Client: The target is the bacterial cold shock protein CspA: MAHGVIKKLVTDKGFGFLKADGGEIFFHHSAVQGVPFESLREGQSVSFTAGSGPKGPRAEDVHLLDAPE

The starting nanobody, numbered sequentially along its chain, is: QLQLQESGPGLVKPSETLSLTCTVSGGSISSGDYLWGWIRQPPGKGLEWIGHIFDSVITIYNPSLENRVTISVDTSKNQFSLKLSSVTAADTAVYYCARDDPDLLDTLEFDVRGQGTLVTVSS

Computed backbone of the complex, before any changes:
Amino acid sequence: MAHGVIKKLVTDKGFGFLKADGGEIFFHHSAVQGVPFESLREGQSVSFTAGSGPKGPRAEDVHLLDAPE
Amino acid sequence: QLQLQESGPGLVKPSETLSLTCTVSGGSISSGDYLWGWIRQPPGKGLEWIGHIFDSVITIYNPSLENRVTISVDTSKNQFSLKLSSVTAADTAVYYCARDDPDLLDTLEFDVRGQGTLVTVSS
């Protein structure tokens, strides 16, 4: 379980980047849990599982940490 | 139609820096919606992803290379580049530049790829 901050969102294409320890990490909209991807905003804090693929590291199981009750 | 072309020296001495440039025509790097990347294929081996740059500033590198690699963009020339420091014979490969699609990141497929340029590391 790692933590990061949403740095960049490309809402129309369904992906973004988190800033985490060690730099930026990619995430796809399908990795987002508990809230719609479209409701995310840059600057929000998230938790995630660090994963990897043939094109490098990516975040999985992205959860908004400041989500409403 | 979008085209990518690699350029740079085909021969690099061990311990020196490999430097390649990708010139993009038929589209703009500064549009901000694509990842631009480098891959390589050593002789007799499979493709290896080197890294991507997004929005001219966000870089993601292959962890095995990250302390030796820099990818950067020159928007005024519509080019992006690769620098790989401290090369050895293991860095001999055909190098390709590419535009990538976020939906292809689970594969080694790319939206558009250049023709490739051989770089040999040799004394």

Consultant: Every structure and effect on binding here comes from a computer prediction, not a measurement.

Client: What does I60S do in the binder's CDR2?

Consultant: It is predicted to be harmless, but no gain, so the starting design remains the reference, our best so far. Ile60 rests against target Phe17, Phe26 and Pro57, whereas the small, polar serine only grazes Pro57. That hydrophobic contact seems dispensable.

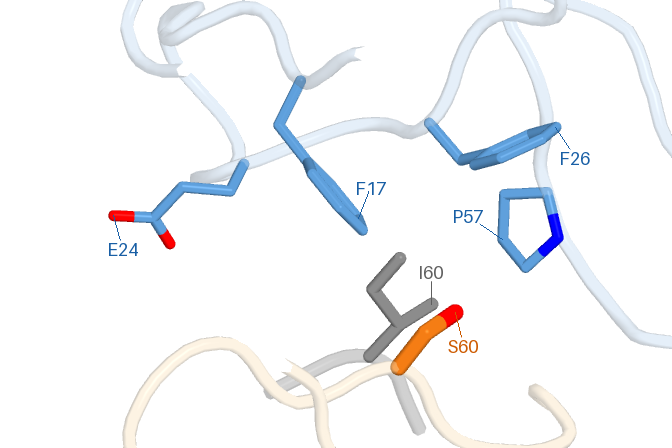
I60S near target Phe17, Phe26 and Pro57, with the old side chain gray, the new one orange and target residues blue. Only one of the repeated predictions is pictured each time, with dashes for its possible hydrogen bonds; the text follows the consensus of the predictions, so the two can differ.

Client: And D103E, in CDR3?

Consultant: Predicted binding is about the same, so Asp103 stays. Both acids hydrogen-bond to target His28. The longer glutamate also leans on that residue, to no evident benefit.

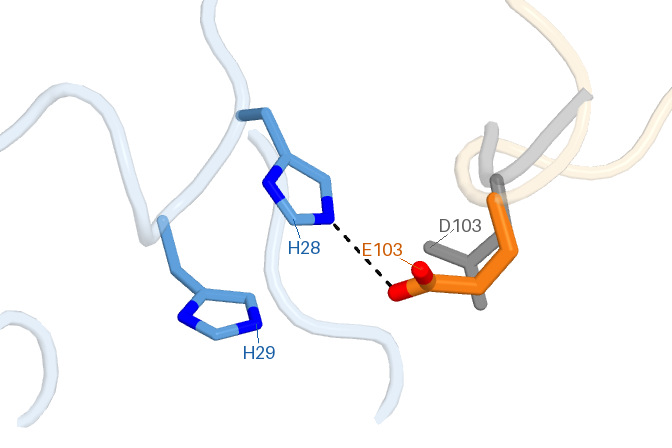
D103E beside target His28 and His29.

Client: What about P102V, next door?

Consultant: This mutation is expected to help, and the variant becomes the reference. Valine, like proline, lies against target Phe15 and Phe26. Nearby, binder Asp101 gains a salt bridge to target Lys13, while binder Leu35 loses its packing against target Phe15 and binder Asp103 its hydrogen bond to target His28. Removing proline's rigid ring may let the loop settle more favorably while keeping a hydrophobic group on the aromatic surface.

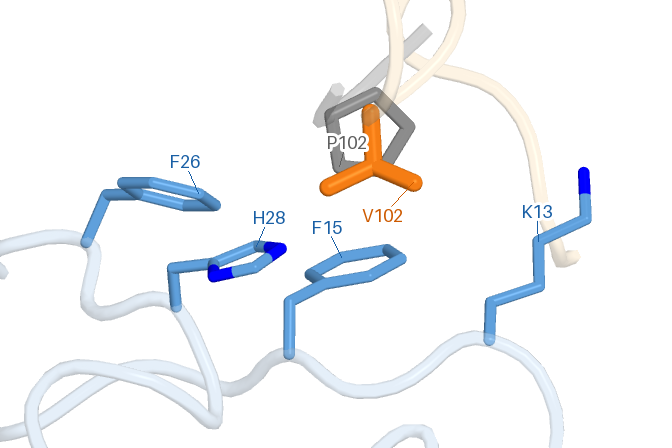
P102V with target Lys13, Phe15, Phe26 and His28.

Client: With Val102 in place, how does L35F in CDR1 fare?

Consultant: The modelled interface improves, and Phe35 joins Val102 in the reference. Leu35 only brushes target Phe17 at this stage, but phenylalanine meets Phe15, Phe17 and Phe26, an aromatic patch on the target's strands. The larger, nonpolar ring probably covers that patch better, outweighing the packing lost between binder His52 and target Lys55.

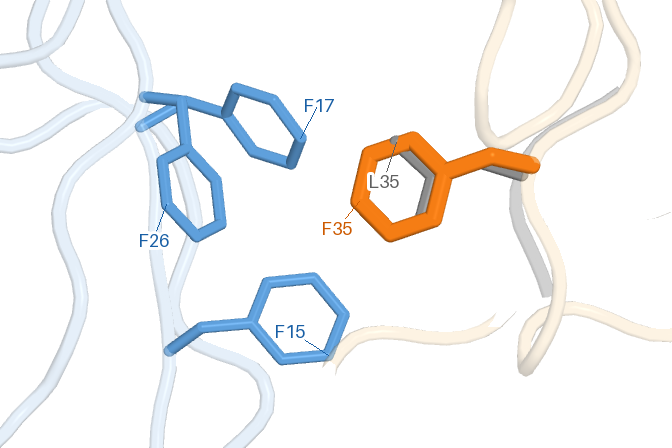
L35F with target Phe15, Phe17 and Phe26.

Client: What happens with I58M in CDR2?

Consultant: It is predicted to be neutral and is not kept. Methionine touches the same target residues as isoleucine, Lys8, Phe17 and Glu24, so one sizeable hydrophobic side chain apparently substitutes for the other.

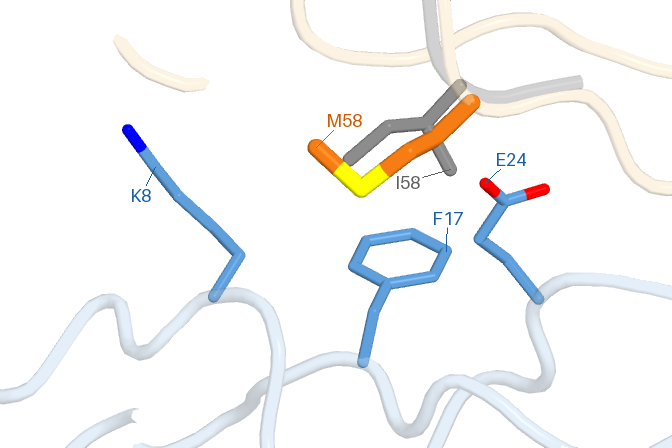
I58M with target Lys8, Phe17 and Glu24.

Client: And L105W in CDR3?

Consultant: That variant is a poorer predicted binder than the reference. Leu105 sits against target Phe26. Tryptophan keeps that contact and reaches target His28 and Arg58, with a hydrogen bond to the first and a backbone hydrogen bond to the second, while binder His52 regains target Lys55. These added contacts don't explain the loss, though the bulky ring may be awkward for the loop to accommodate.

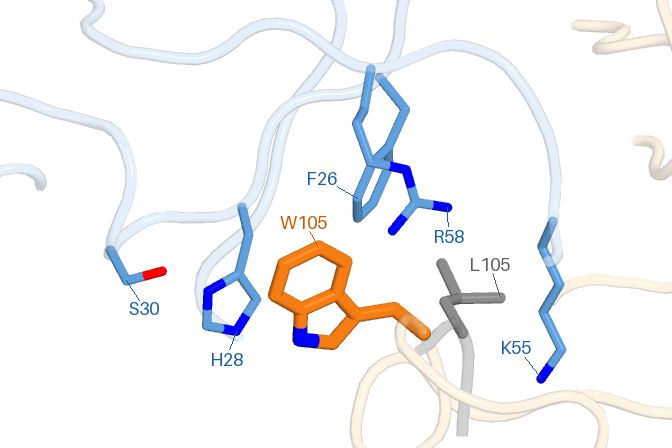
L105W among target Phe26, His28, Lys55 and Arg58.

Client: What does G32S do in CDR1?

Consultant: It is expected to hurt. Neither residue has a lasting contact with the target, but neighboring binder Asp33 loses its backbone hydrogen bond to target Lys13. Glycine may permit a loop shape that serine disfavors.

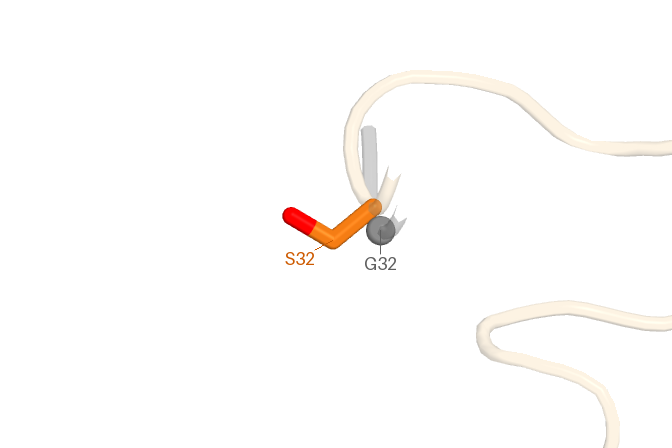
G32S, with no target residue near enough to be drawn.

Client: How about H52W in CDR2?

Consultant: The modelled interface deteriorates. His52 only skims target Lys55, whereas tryptophan hydrogen-bonds to that residue's backbone and presses on target Phe17 and Phe26. Binder Ile60 loses its contact with Phe17, but I60S gives that up harmlessly, so crowding of an already occupied patch seems a likelier cause.

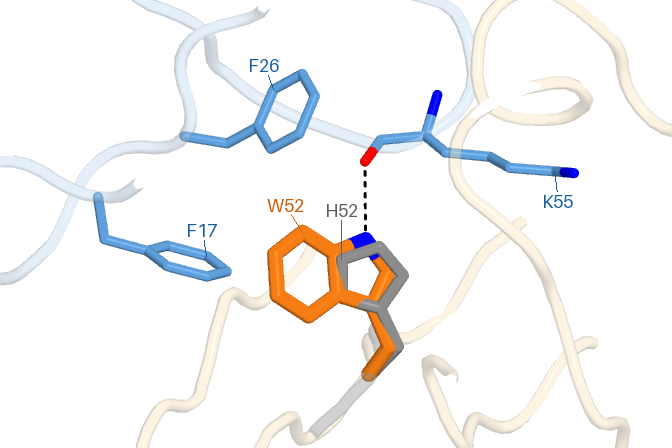
H52W with target Phe17, Phe26 and Lys55.

Client: And T107G in CDR3?

Consultant: There is no real predicted change, and Thr107 stays. Both residues make a backbone hydrogen bond to target Lys55, which presumably explains why the side chain can go.

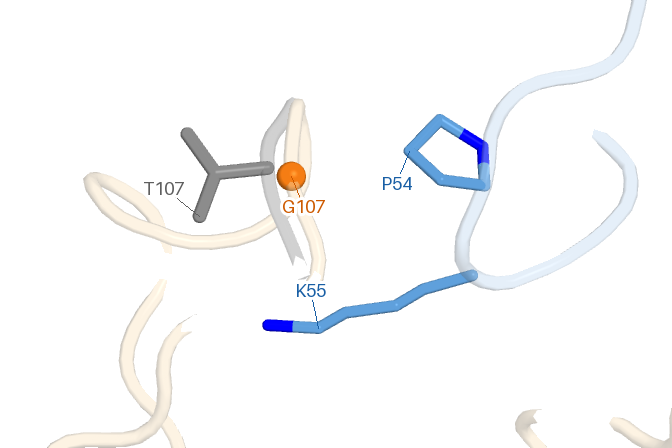
T107G beside target Pro54 and Lys55.

Client: Back at position 102, what does V102W do?

Consultant: It gives a predicted loss. Tryptophan keeps valine's contacts with target Phe15 and Phe26 and extends to Lys13 and His28. Elsewhere, binder Leu105 picks up target Lys55, and binder Pro63 comes off target Pro57. Those shifts suggest that the large ring changes how the nanobody sits.

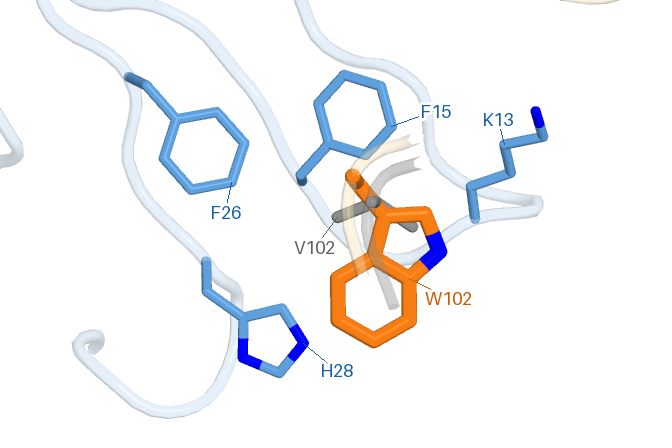
V102W with target Lys13, Phe15, Phe26 and His28.

Client: What about T107Q?

Consultant: The modelled interface is about as good as before, so the reference stands. The backbone hydrogen bond to target Lys55 survives again, although binder Ile58 loses contact with target Lys8. Side-chain identity seems to matter little at 107.

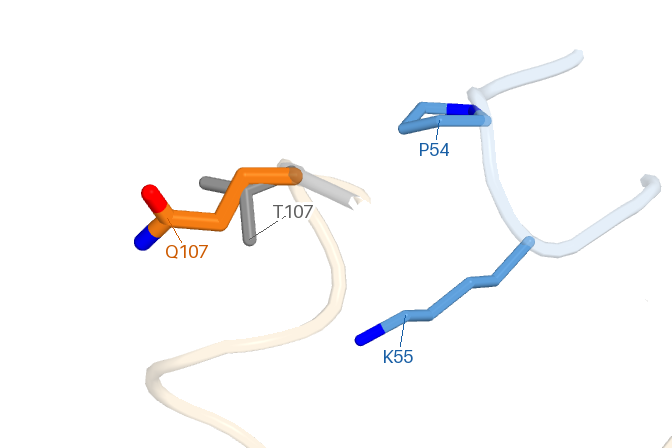
T107Q beside target Pro54 and Lys55.

Client: How does Y34G in CDR1 turn out?

Consultant: It is predicted to be harmful. Tyr34 makes only glancing contact with target Lys13, and glycine has no stable contact. However, binder Asp33 loses its backbone hydrogen bond and packing with Lys13, and binder Asp101 loses its salt bridge to it. The tyrosine probably supports the loops that hold this lysine.

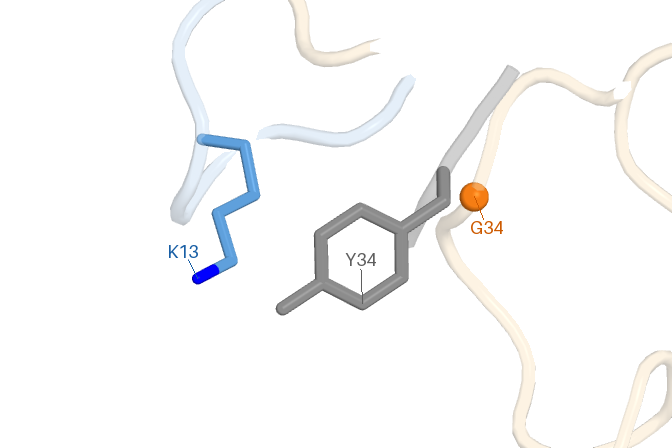
Y34G near target Lys13.

Client: And I58V in CDR2?

Consultant: This one is expected to hurt. The shorter valine retains target Phe17 and Glu24 but no longer reaches Lys8. Since methionine is tolerated, side-chain size may matter. The Lys8 contact alone is an incomplete explanation, because T107Q loses it without penalty.

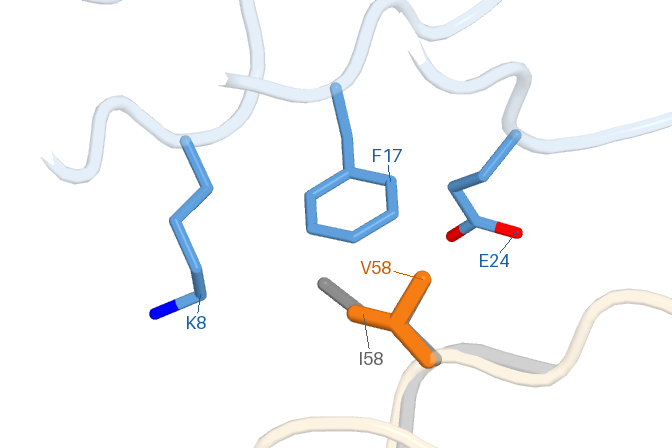
I58V with target Lys8, Phe17 and Glu24.

Client: What does V102I do?

Consultant: It makes a poorer predicted binder. Isoleucine keeps target Phe15 and Phe26 and adds His28, as tryptophan does. Both larger residues fall behind valine, which suggests that room here is limited.

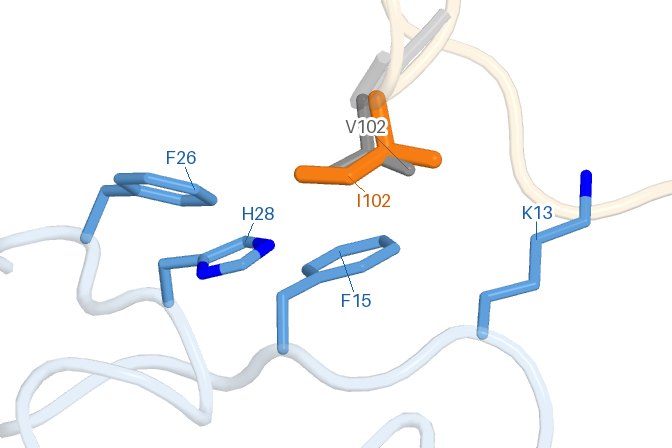
V102I with target Lys13, Phe15, Phe26 and His28.

Client: How about L108E in CDR3?

Consultant: The mutation is predicted to be harmless, though it is not adopted. Leucine lies against target Pro54, while glutamate only brushes Pro54 and Lys55. This hydrophobic contact with the target's loop appears to contribute little.

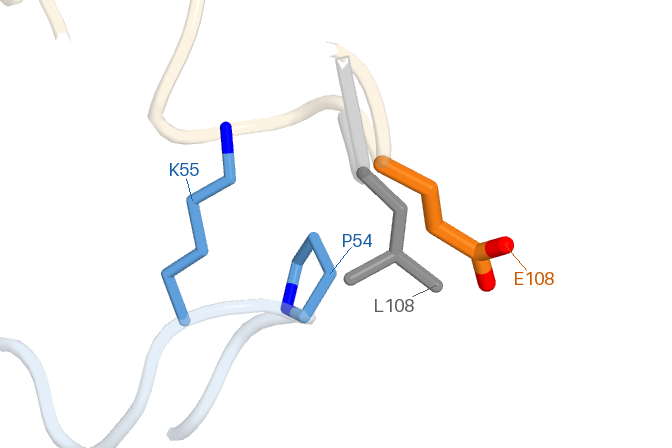
L108E beside target Pro54 and Lys55.

Client: And L105G?

Consultant: That is a large predicted loss. Glycine gives up leucine's contact with target Phe26, and binder Leu104 loses its backbone hydrogen bond to target Lys55. Leu105 probably both covers the aromatic ring and steadies CDR3, and flexible glycine is ill suited to either job.

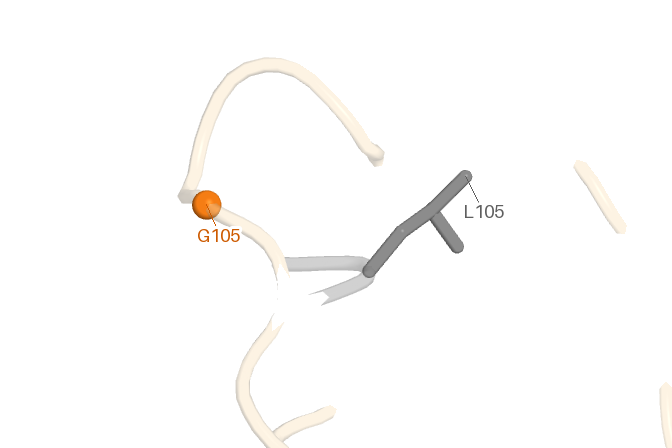
L105G, with the old binder overlaid on the new pose and no target residue near enough to be drawn.

Client: What happens with F35Y in CDR1?

Consultant: The modelled interface deteriorates sharply. Tyrosine still meets target Phe15 and Phe17 but loses Phe26, and binder Phe54 comes away from target Lys8. The only chemical addition is a hydroxyl, which may be costly to bury or hard to fit among nonpolar rings.

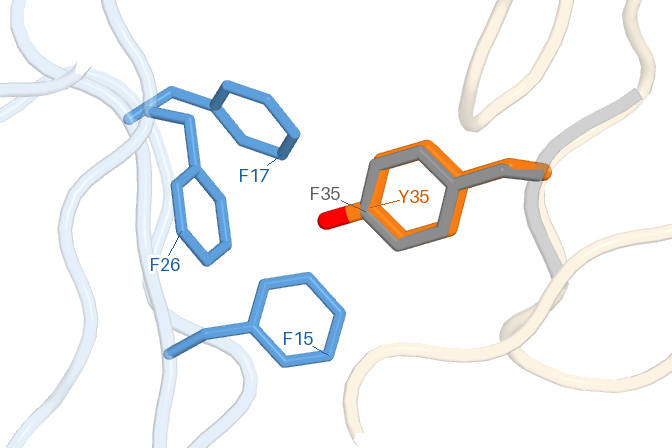
F35Y with target Phe15, Phe17 and Phe26.

Client: What about L105R?

Consultant: It is predicted to be harmful. Arginine contacts target Phe26 just as leucine does, so the contacts offer no explanation. A positive charge may be unwelcome near target Lys55 and Arg58.

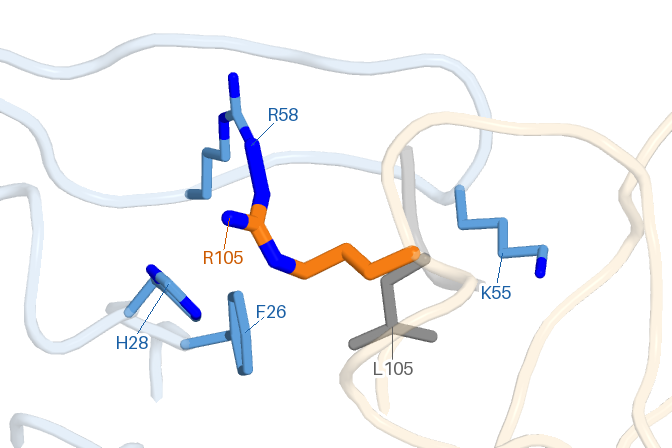
L105R among target Phe26, His28, Lys55 and Arg58.

Client: And Y61F in CDR2?

Consultant: Predicted binding holds steady, and Tyr61 stays. Either ring only grazes target Pro57, so the hydroxyl seems unimportant here.

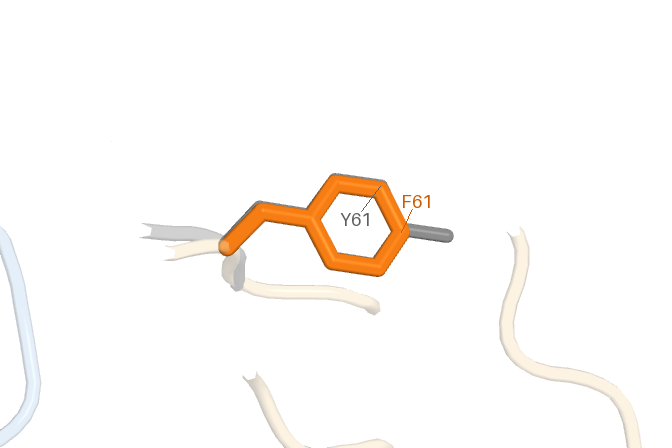
Y61F, with no target residue near enough to be drawn.

Client: Which design comes out best overall?

Consultant: The one carrying P102V and L35F. It is a far better predicted binder than the start, though confidence in its modelled interface is moderate. Its sequence is: QLQLQESGPGLVKPSETLSLTCTVSGGSISSGDYFWGWIRQPPGKGLEWIGHIFDSVITIYNPSLENRVTISVDTSKNQFSLKLSSVTAADTAVYYCARDDVDLLDTLEFDVRGQGTLVTVSS

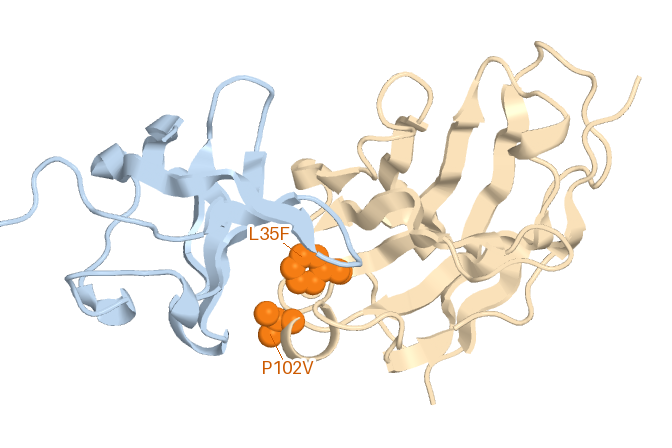
The whole final complex, with the target pale blue, the binder pale orange, and binder Phe35 and Val102 as orange spheres.

Client: So what does this target want from a binder?

Consultant: The predictions favor closely fitted, nonpolar cover for the target's Phe15, Phe17 and Phe26. On the binder, that means phenylalanine at 35, compact valine at 102, leucine at 105, and isoleucine or methionine at 58. Binder Phe54 also lies on this patch, though no variant tests it.

Around the patch, binder Asp55, Asp100, Asp101 and Asp106 pair with target Lys8, Lys55, Lys13 and Arg58, respectively, and these acids are likewise untested. Binder residues 104, 107 and 109 hold target Lys55 through backbone hydrogen bonds. The predictions also favor keeping binder Gly32 and Tyr34, probably for loop shape, while positions 60, 61, 103, 107 and 108 tolerate the mutations tried.

They disfavor a hydroxyl on the ring at 35, extra bulk at 102, tryptophan at 52, valine at 58, and glycine, arginine or tryptophan at 105. On this surface, a side chain that fits is expected to do more than one that simply touches more of the target.